The binder covers a surface of VSK-int, a protein from Vibrionaceae, made of strands and their neighboring loops. This surface includes a hydrophobic patch, acidic side chains near a lysine, and a loop presenting arginine and methionine. The binder is a 94-residue minibinder with four helices.

Target sequence: MQVIFISATHRFGTSFKKSPRGVQYDICNLAYGDPIEPVNLPNMTFYGHGAQVKEIGLAKTALSSFENLKVGDLIELIFTPNPENPRMNLVSGFKPVKQD

Starting binder sequence: SIAIEVLEELIEVKEKLKELMKNKGSKKEIVKQLRKVLKYLEELQSFGLDEYRKSANKIWVYTEFIIEFGDVENIKEDLKYLIEELEELEKEAQ

Modelled complex:
Amino acid sequence: MQVIFISATHRFGTSFKKSPRGVQYDICNLAYGDPIEPVNLPNMTFYGHGAQVKEIGLAKTALSSFENLKVGDLIELIFTPNPENPRMNLVSGFKPVKQD
Amino acid sequence: SIAIEVLEELIEVKEKLKELMKNKGSKKEIVKQLRKVLKYLEELQSFGLDEYRKSANKIWVYTEFIIEFGDVENIKEDLKYLIEELEELEKEAQ
């Protein structure tokens, strides 16, 4: 699955939105560009240029491997099972895509 | 496989949407099912299966459209088109 790299981020802390005691959160995400697929229906037309931005879970151990990527780099994603949620894989790394 | 289980959940949401159309389900109930479509598409995407990528992206865009712009009087027409796209995805999975 080849995508355009946008960002890899880690955000964690305590949220008091739902409880005065606080709920801990720990979110590690990859943002990437996906191909824009045109949609032509009687009640909706969608088309454009560039990429559609998507987010996916990123393994925390993989975050540092993205350190030297630039926005727009074409990469092939590597996936791993999430032991805490087997219905959802995480991105565990990438392979650079040769453009020539 | 787990990816097939996710596709089966999408098919179940499709059938629930058909039922809500027939039985004049509330907008709140319909939107709940539409958010499940987005959740299951996100799960399906996490398996990196290129063969479903185009169909999934179309369904995603249209589902978001219905959530944002759909109203009670016109939502049945919107749901008809969404259900057709989900049926095409189901055929691709066979």

Every structure and outcome here comes from computation, not from measurement. Each design is compared with the parent sequence, meaning the best one found up to that point.

## Design 1: Asn74→Val

Binder Asn74, on helix 4, has no steady contact with the target. Is the Asn74→Val variant predicted to be a stronger binder?

Result: No, it is predicted to bind about as well. Valine makes no steady contact either, which probably explains the indifference. The parent sequence stays.

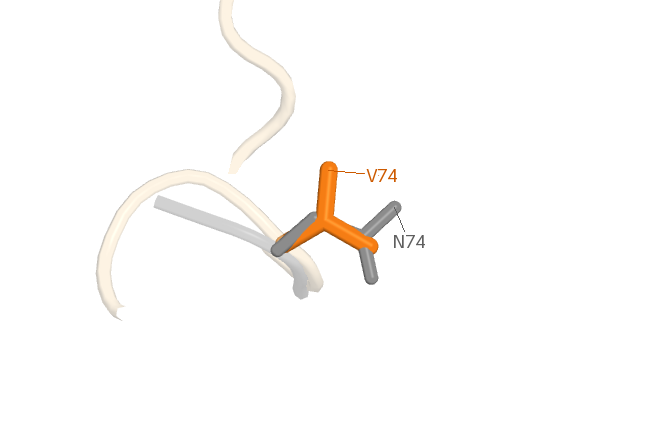
Asn74→Val, with the old side chain gray and the new one orange; target residues, blue in close-ups, are too distant to appear here. These views use one predicted model apiece and draw its polar contacts as dashes; the text counts only contacts that most of the models share.

## Design 2: Gln45→Met and Val61→Leu

Binder Gln45, on helix 2, rests against target Met1 and hydrogen-bonds to target Tyr32 and Lys54. Binder Val61, on helix 3, sits against target Val39 and Phe46. What's the predicted binding outcome of Gln45→Met with Val61→Leu?

Result: No meaningful shift, and neither is kept. Methionine gives up the hydrogen bonds, while leucine meets target Met44 and Phe46. The hydrophobic patch seems to accept either aliphatic side chain, though opposing effects could cancel.

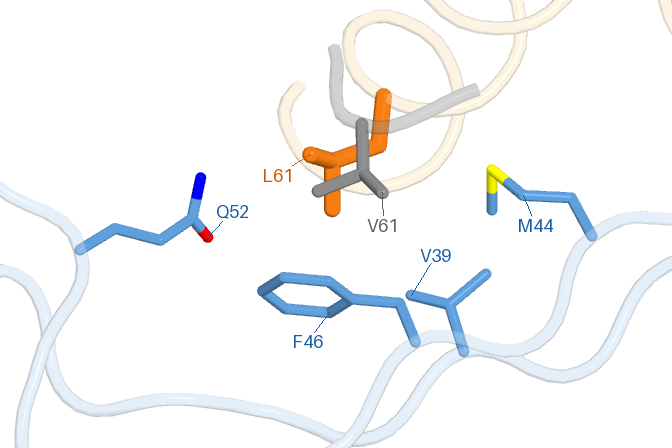
Val61→Leu beside target Val39, Met44, Phe46 and Gln52.

## Design 3: Lys54→Pro

The binder's own Lys54, on helix 3, lies against target Glu37. Is Lys54→Pro expected to increase affinity for the target?

Result: No; no change is expected. Proline still touches target Glu37, suggesting that the positive charge is dispensable here. The mutation is not carried forward.

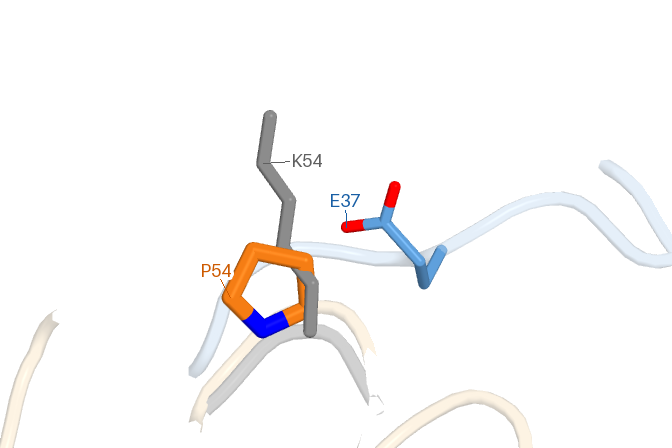
Binder Lys54→Pro beside target Glu37.

## Design 4: Gln45→Trp

Binder Gln45 uses its amide to hydrogen-bond with target Tyr32 and Lys54. Is the Gln45→Trp variant modelled as a stronger binder?

Result: No, its modelled binding is about the same, and glutamine stays. Tryptophan lies against target Lys54 without either hydrogen bond. As with methionine, those bonds appear replaceable.

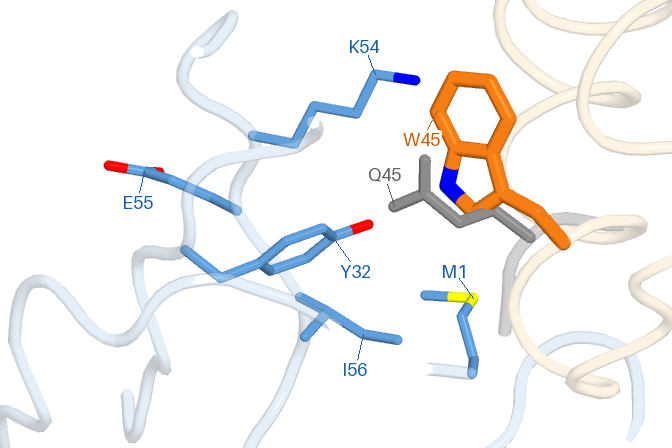
Gln45→Trp among target Met1, Tyr32, Lys54, Glu55 and Ile56.

## Design 5: Tyr40→Glu and Asn57→His

Binder Tyr40, on helix 2, only grazes target Arg87. Binder Asn57, on helix 3, hydrogen-bonds to target Asp34 and Lys54 and touches target Glu37. What's the computed binding outcome of Tyr40→Glu with Asn57→His?

Result: A reduction, so both are dropped. Binder Glu40 forms a salt bridge with target Arg87, but binder Glu9 loses its own. Histidine bonds to the backbone of target Glu37 instead of bridging Asp34 and Lys54. Asparagine's compact amide, both donor and acceptor, may suit that charged pair better, but neither mutation is tested alone.

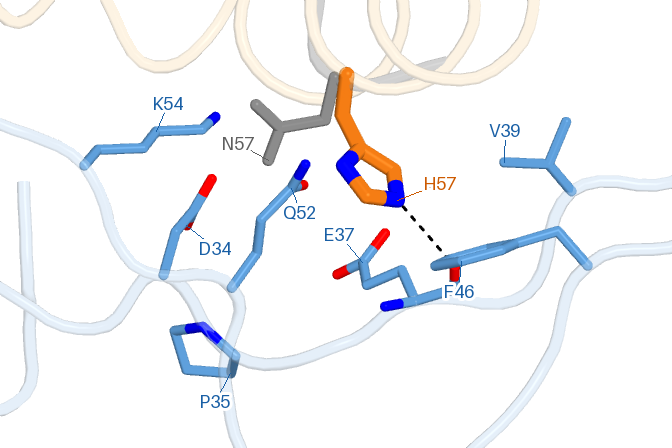
Asn57→His with nearby target residues, including Asp34, Glu37 and Lys54.

## Design 6: Glu43→Arg and Gly48→Ala

Binder Glu43, on helix 2, lies against target Arg87 and Met88 and forms a salt bridge with the arginine. Binder Gly48, in a loop, brushes target Met1 and Phe79. Are Glu43→Arg and Gly48→Ala expected to increase affinity?

Result: No; a large decrease is expected, and the parent sequence stays. The variant cannot be placed reliably on the target, so its contacts are unknown. Repulsion from target Arg87 is a plausible cause, although replacing a flexible glycine could also strain the binder's loop.

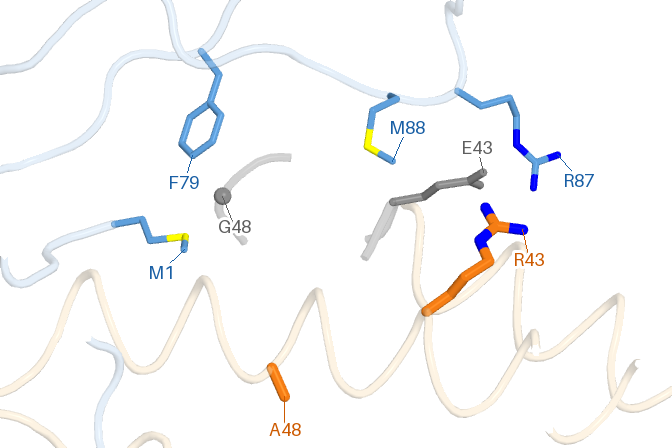
Glu43→Arg and Gly48→Ala laid onto the parent's pose, near target Met1, Phe79, Arg87 and Met88.

## Design 7: Trp60→Glu

Binder Trp60, on helix 3, makes only glancing contact with target Gln52. Is the Trp60→Glu variant predicted to be a stronger binder?

Result: Yes, stronger in the prediction. Glutamate forms a salt bridge with target Lys54. The gain probably comes from exchanging a bulky, little-used ring for a complementary charge. Glu60 joins the parent sequence.

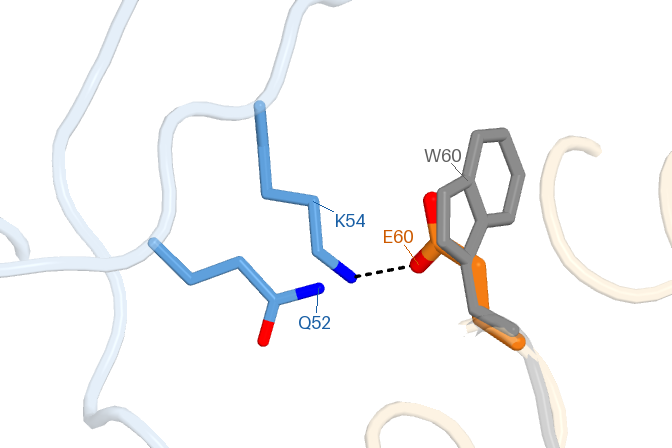
Trp60→Glu beside target Gln52 and Lys54.

## Design 8: Gln45→Arg and Asp78→Ser

Binder Gln45 now rests on target Lys54 while hydrogen-bonding to it and to target Tyr32. Binder Asp78, on helix 4, hydrogen-bonds to target Asn43. What's the predicted binding outcome of Gln45→Arg with Asp78→Ser?

Result: An improvement, and both are carried forward. Arginine keeps the bond to target Tyr32 and reaches the backbone of target Glu55, despite lying near the positive charge of target Lys54. Serine preserves the bond to target Asn43. Arginine's reach or the removal of aspartate's charge might help; their contributions cannot be separated.

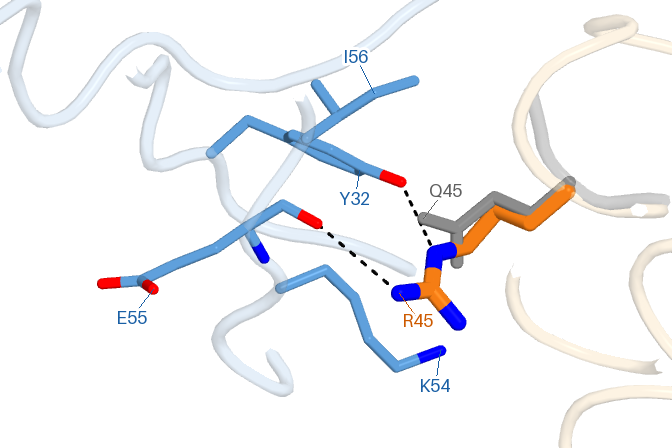
Gln45→Arg among target Tyr32, Lys54, Glu55 and Ile56.

## Design 9: Asp50→Ile and Arg53→Phe

On binder helix 3, Asp50 skims target Met1. Binder Arg53 touches target Met1 and Pro35, bonds to the backbone of target Gln2 and forms a salt bridge with target Asp34. Are Asp50→Ile and Arg53→Phe expected to increase affinity?

Result: No; a large decrease is expected, and both are discarded. Neither new side chain holds a steady target contact, and binder Asn57 loses its bond to target Asp34. Two hydrophobic replacements may be a poor match for this partly charged region.

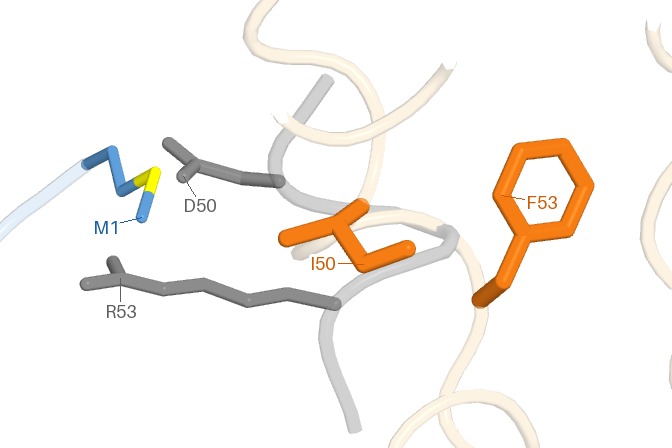
Arg53→Phe and Asp50→Ile near target Met1, with the old binder laid onto the new pose.

## Design 10: Ser46→Thr and Phe47→Leu

Binder Ser46 and Phe47, on helix 2, both lie against target Asn89, with serine adding hydrogen bonds that involve the backbone. What's the modelled binding outcome of Ser46→Thr with Phe47→Leu?

Result: A reduction, so neither is kept. Threonine retains the bonds and adds contact with target Ile56 and Met88, whereas leucine scarcely reaches target Asn89. Losing the flat ring may be the cost, though threonine's branching is also less favorable in a helix.

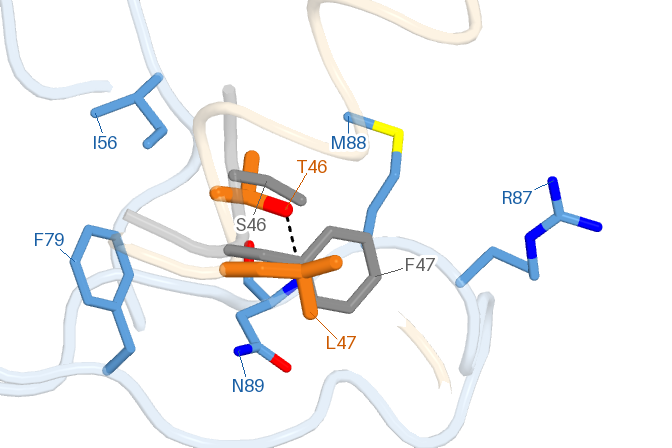
Ser46→Thr and Phe47→Leu near target Ile56, Phe79, Arg87, Met88 and Asn89.

## Design 11: Glu43→Phe and Arg45→Lys

Binder Glu43 pairs with target Arg87, while binder Arg45 hydrogen-bonds to target Tyr32 and the backbone of target Glu55. What's the predicted binding outcome of Glu43→Phe with Arg45→Lys?

Result: A large reduction, and the parent sequence stays. Phenylalanine touches target Arg87 and Met88 but cannot form the salt bridge. Lysine loses arginine's hydrogen bonds while remaining near the like-charged target Lys54. Both may hurt, but a second steep fall on replacing binder Glu43 suggests that its charge matters.

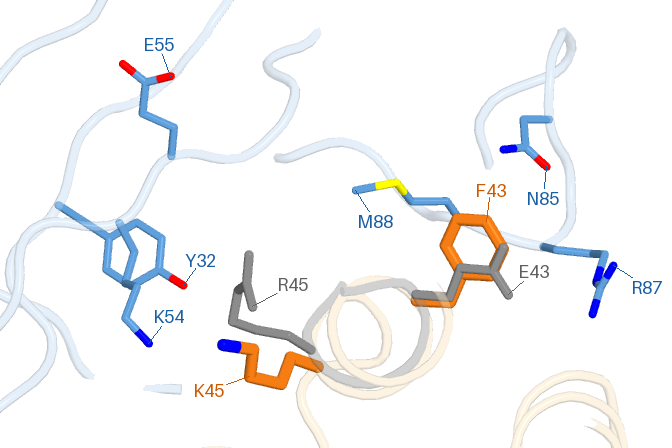
Arg45→Lys and Glu43→Phe with target residues including Tyr32, Lys54, Arg87 and Met88.

## Design 12: Glu5→Asp

Binder Glu5, on helix 1, only just reaches target Arg87. Is Glu5→Asp expected to increase affinity?

Result: No; no change is expected, and glutamate stays. The shorter aspartate has no steady target contact, but there is probably little to lose here.

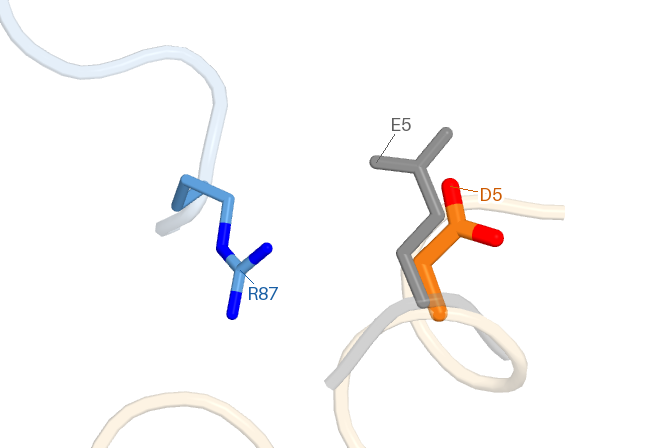
Glu5→Asp near target Arg87.

## Design 13: Glu5→Leu and Arg53→Asn

Binder Glu5 grazes target Arg87, while binder Arg53 engages target Met1, Gln2, Asp34 and Pro35. Is the variant with Glu5→Leu and Arg53→Asn predicted to be a stronger binder?

Result: No, it is predicted to bind about as well, and is not adopted. Leucine makes no steady contact, and asparagine merely brushes target Met1. Target Asp34 loses both its salt bridge and its bond to binder Asn57. Those losses alone therefore seem insufficient to explain design 9, where the hydrophobic replacements themselves may matter more.

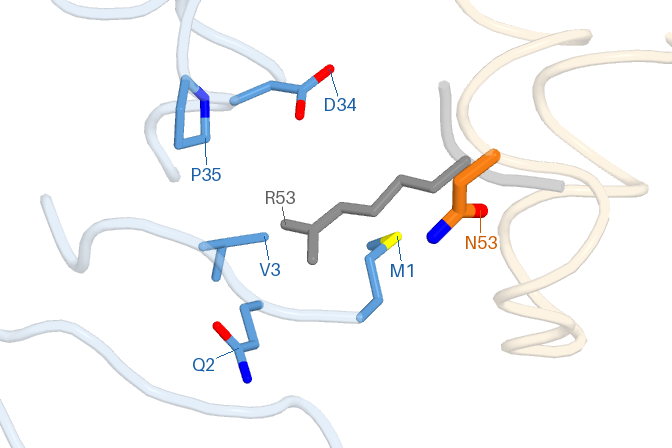
Arg53→Asn beside target Met1, Gln2, Val3, Asp34 and Pro35.

## Design 14: Tyr40→Phe and Phe47→His

Binder Tyr40 lightly touches target Arg87, and binder Phe47 rests on target Asn89. What's the computed binding outcome of Tyr40→Phe with Phe47→His?

Result: No meaningful shift, and neither is kept. Binder Phe40 remains peripheral, while histidine hydrogen-bonds to target Asn89 and the backbone of target Arg87. Alongside design 10, this suggests that binder position 47 suits a flat ring, polar or not.

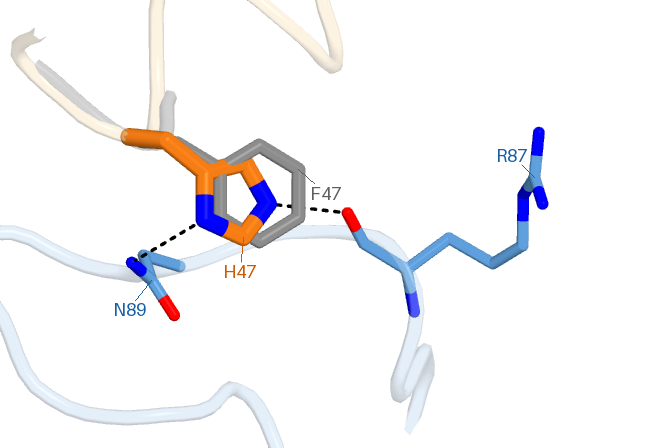
Phe47→His beside target Arg87 and Asn89.

## Design 15: Val6→Ile and Tyr62→Ile

Binder Val6, on helix 1, skims target Arg87. Binder Tyr62, on helix 3, lies against target Leu41, Asn43 and Met44 and hydrogen-bonds to the asparagine. Are Val6→Ile and Tyr62→Ile expected to increase affinity?

Result: Yes, an increase is expected, and both enter the parent sequence. Binder Ile62 gives up the hydrogen bond and settles against target Val39 and Leu41, while binder Ile6 stays marginal. A better aliphatic fit at position 62 is the likelier explanation, though neither mutation is isolated.

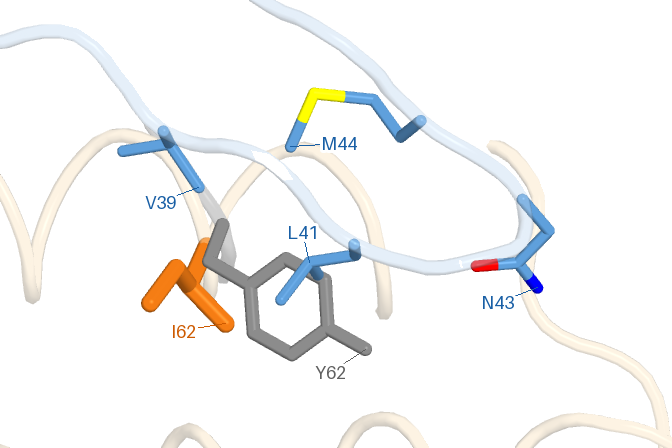
Tyr62→Ile among target Val39, Leu41, Asn43 and Met44.

## Design 16: Val61→Ile

Binder Val61 sits against target Val39 and Phe46. Is the Val61→Ile variant predicted to be a stronger binder?

Result: No, predicted binding is about the same, and valine stays. Isoleucine touches the same residues. As with leucine earlier, extra bulk seems to add little.

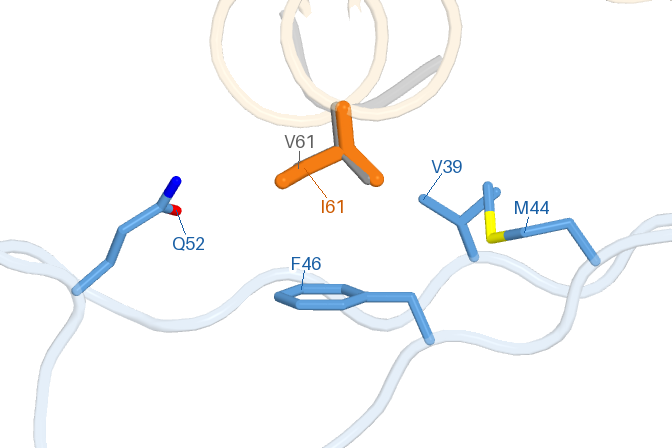
Val61→Ile beside target Val39, Met44, Phe46 and Gln52.

## What the predictions favor

Design 15 is the best overall, carrying Val6→Ile, Gln45→Arg, Trp60→Glu, Tyr62→Ile and Asp78→Ser. It is predicted to be far better than the starting design, and its interface is modelled with confidence.

Final binder sequence: SIAIEILEELIEVKEKLKELMKNKGSKKEIVKQLRKVLKYLEELRSFGLDEYRKSANKIEVITEFIIEFGDVENIKESLKYLIEELEELEKEAQ

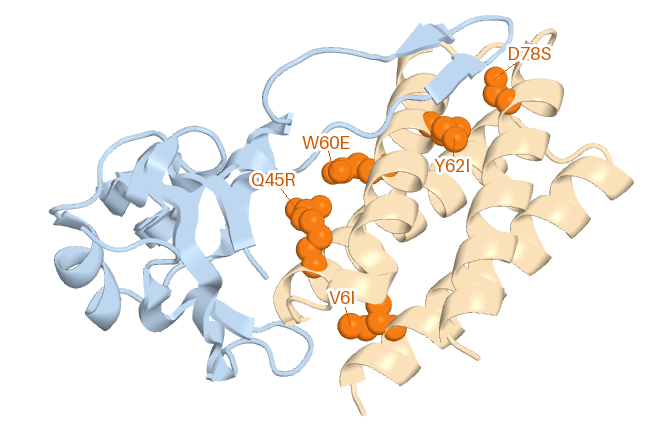
The final complex, with the target pale blue, the binder pale orange and side chains that differ from the start as orange spheres.

Binder helices 2 and 3 carry most of the interface. On helix 2, the predictions favor acidic Glu43 facing target Arg87, with small, polar Ser46 and a ring at position 47 against target Asn89. Position 45 tolerates several side chains, with arginine part of an improved pair.

On helix 3, they favor Glu60 opposite target Lys54, the only gain traced to a single mutation, and Asn57 between target Asp34 and Lys54. Branched aliphatic residues at binder positions 61 and 62 suit the patch of target Val39, Leu41 and Phe46. On helix 4, serine at position 78 suffices to hydrogen-bond with target Asn43.

The warnings all come from paired mutations and are therefore less certain. The predictions argue against replacing the binder's acid at 43, putting histidine at 57 with glutamate at 40, combining threonine at 46 with leucine at 47, or making both 50 and 53 hydrophobic.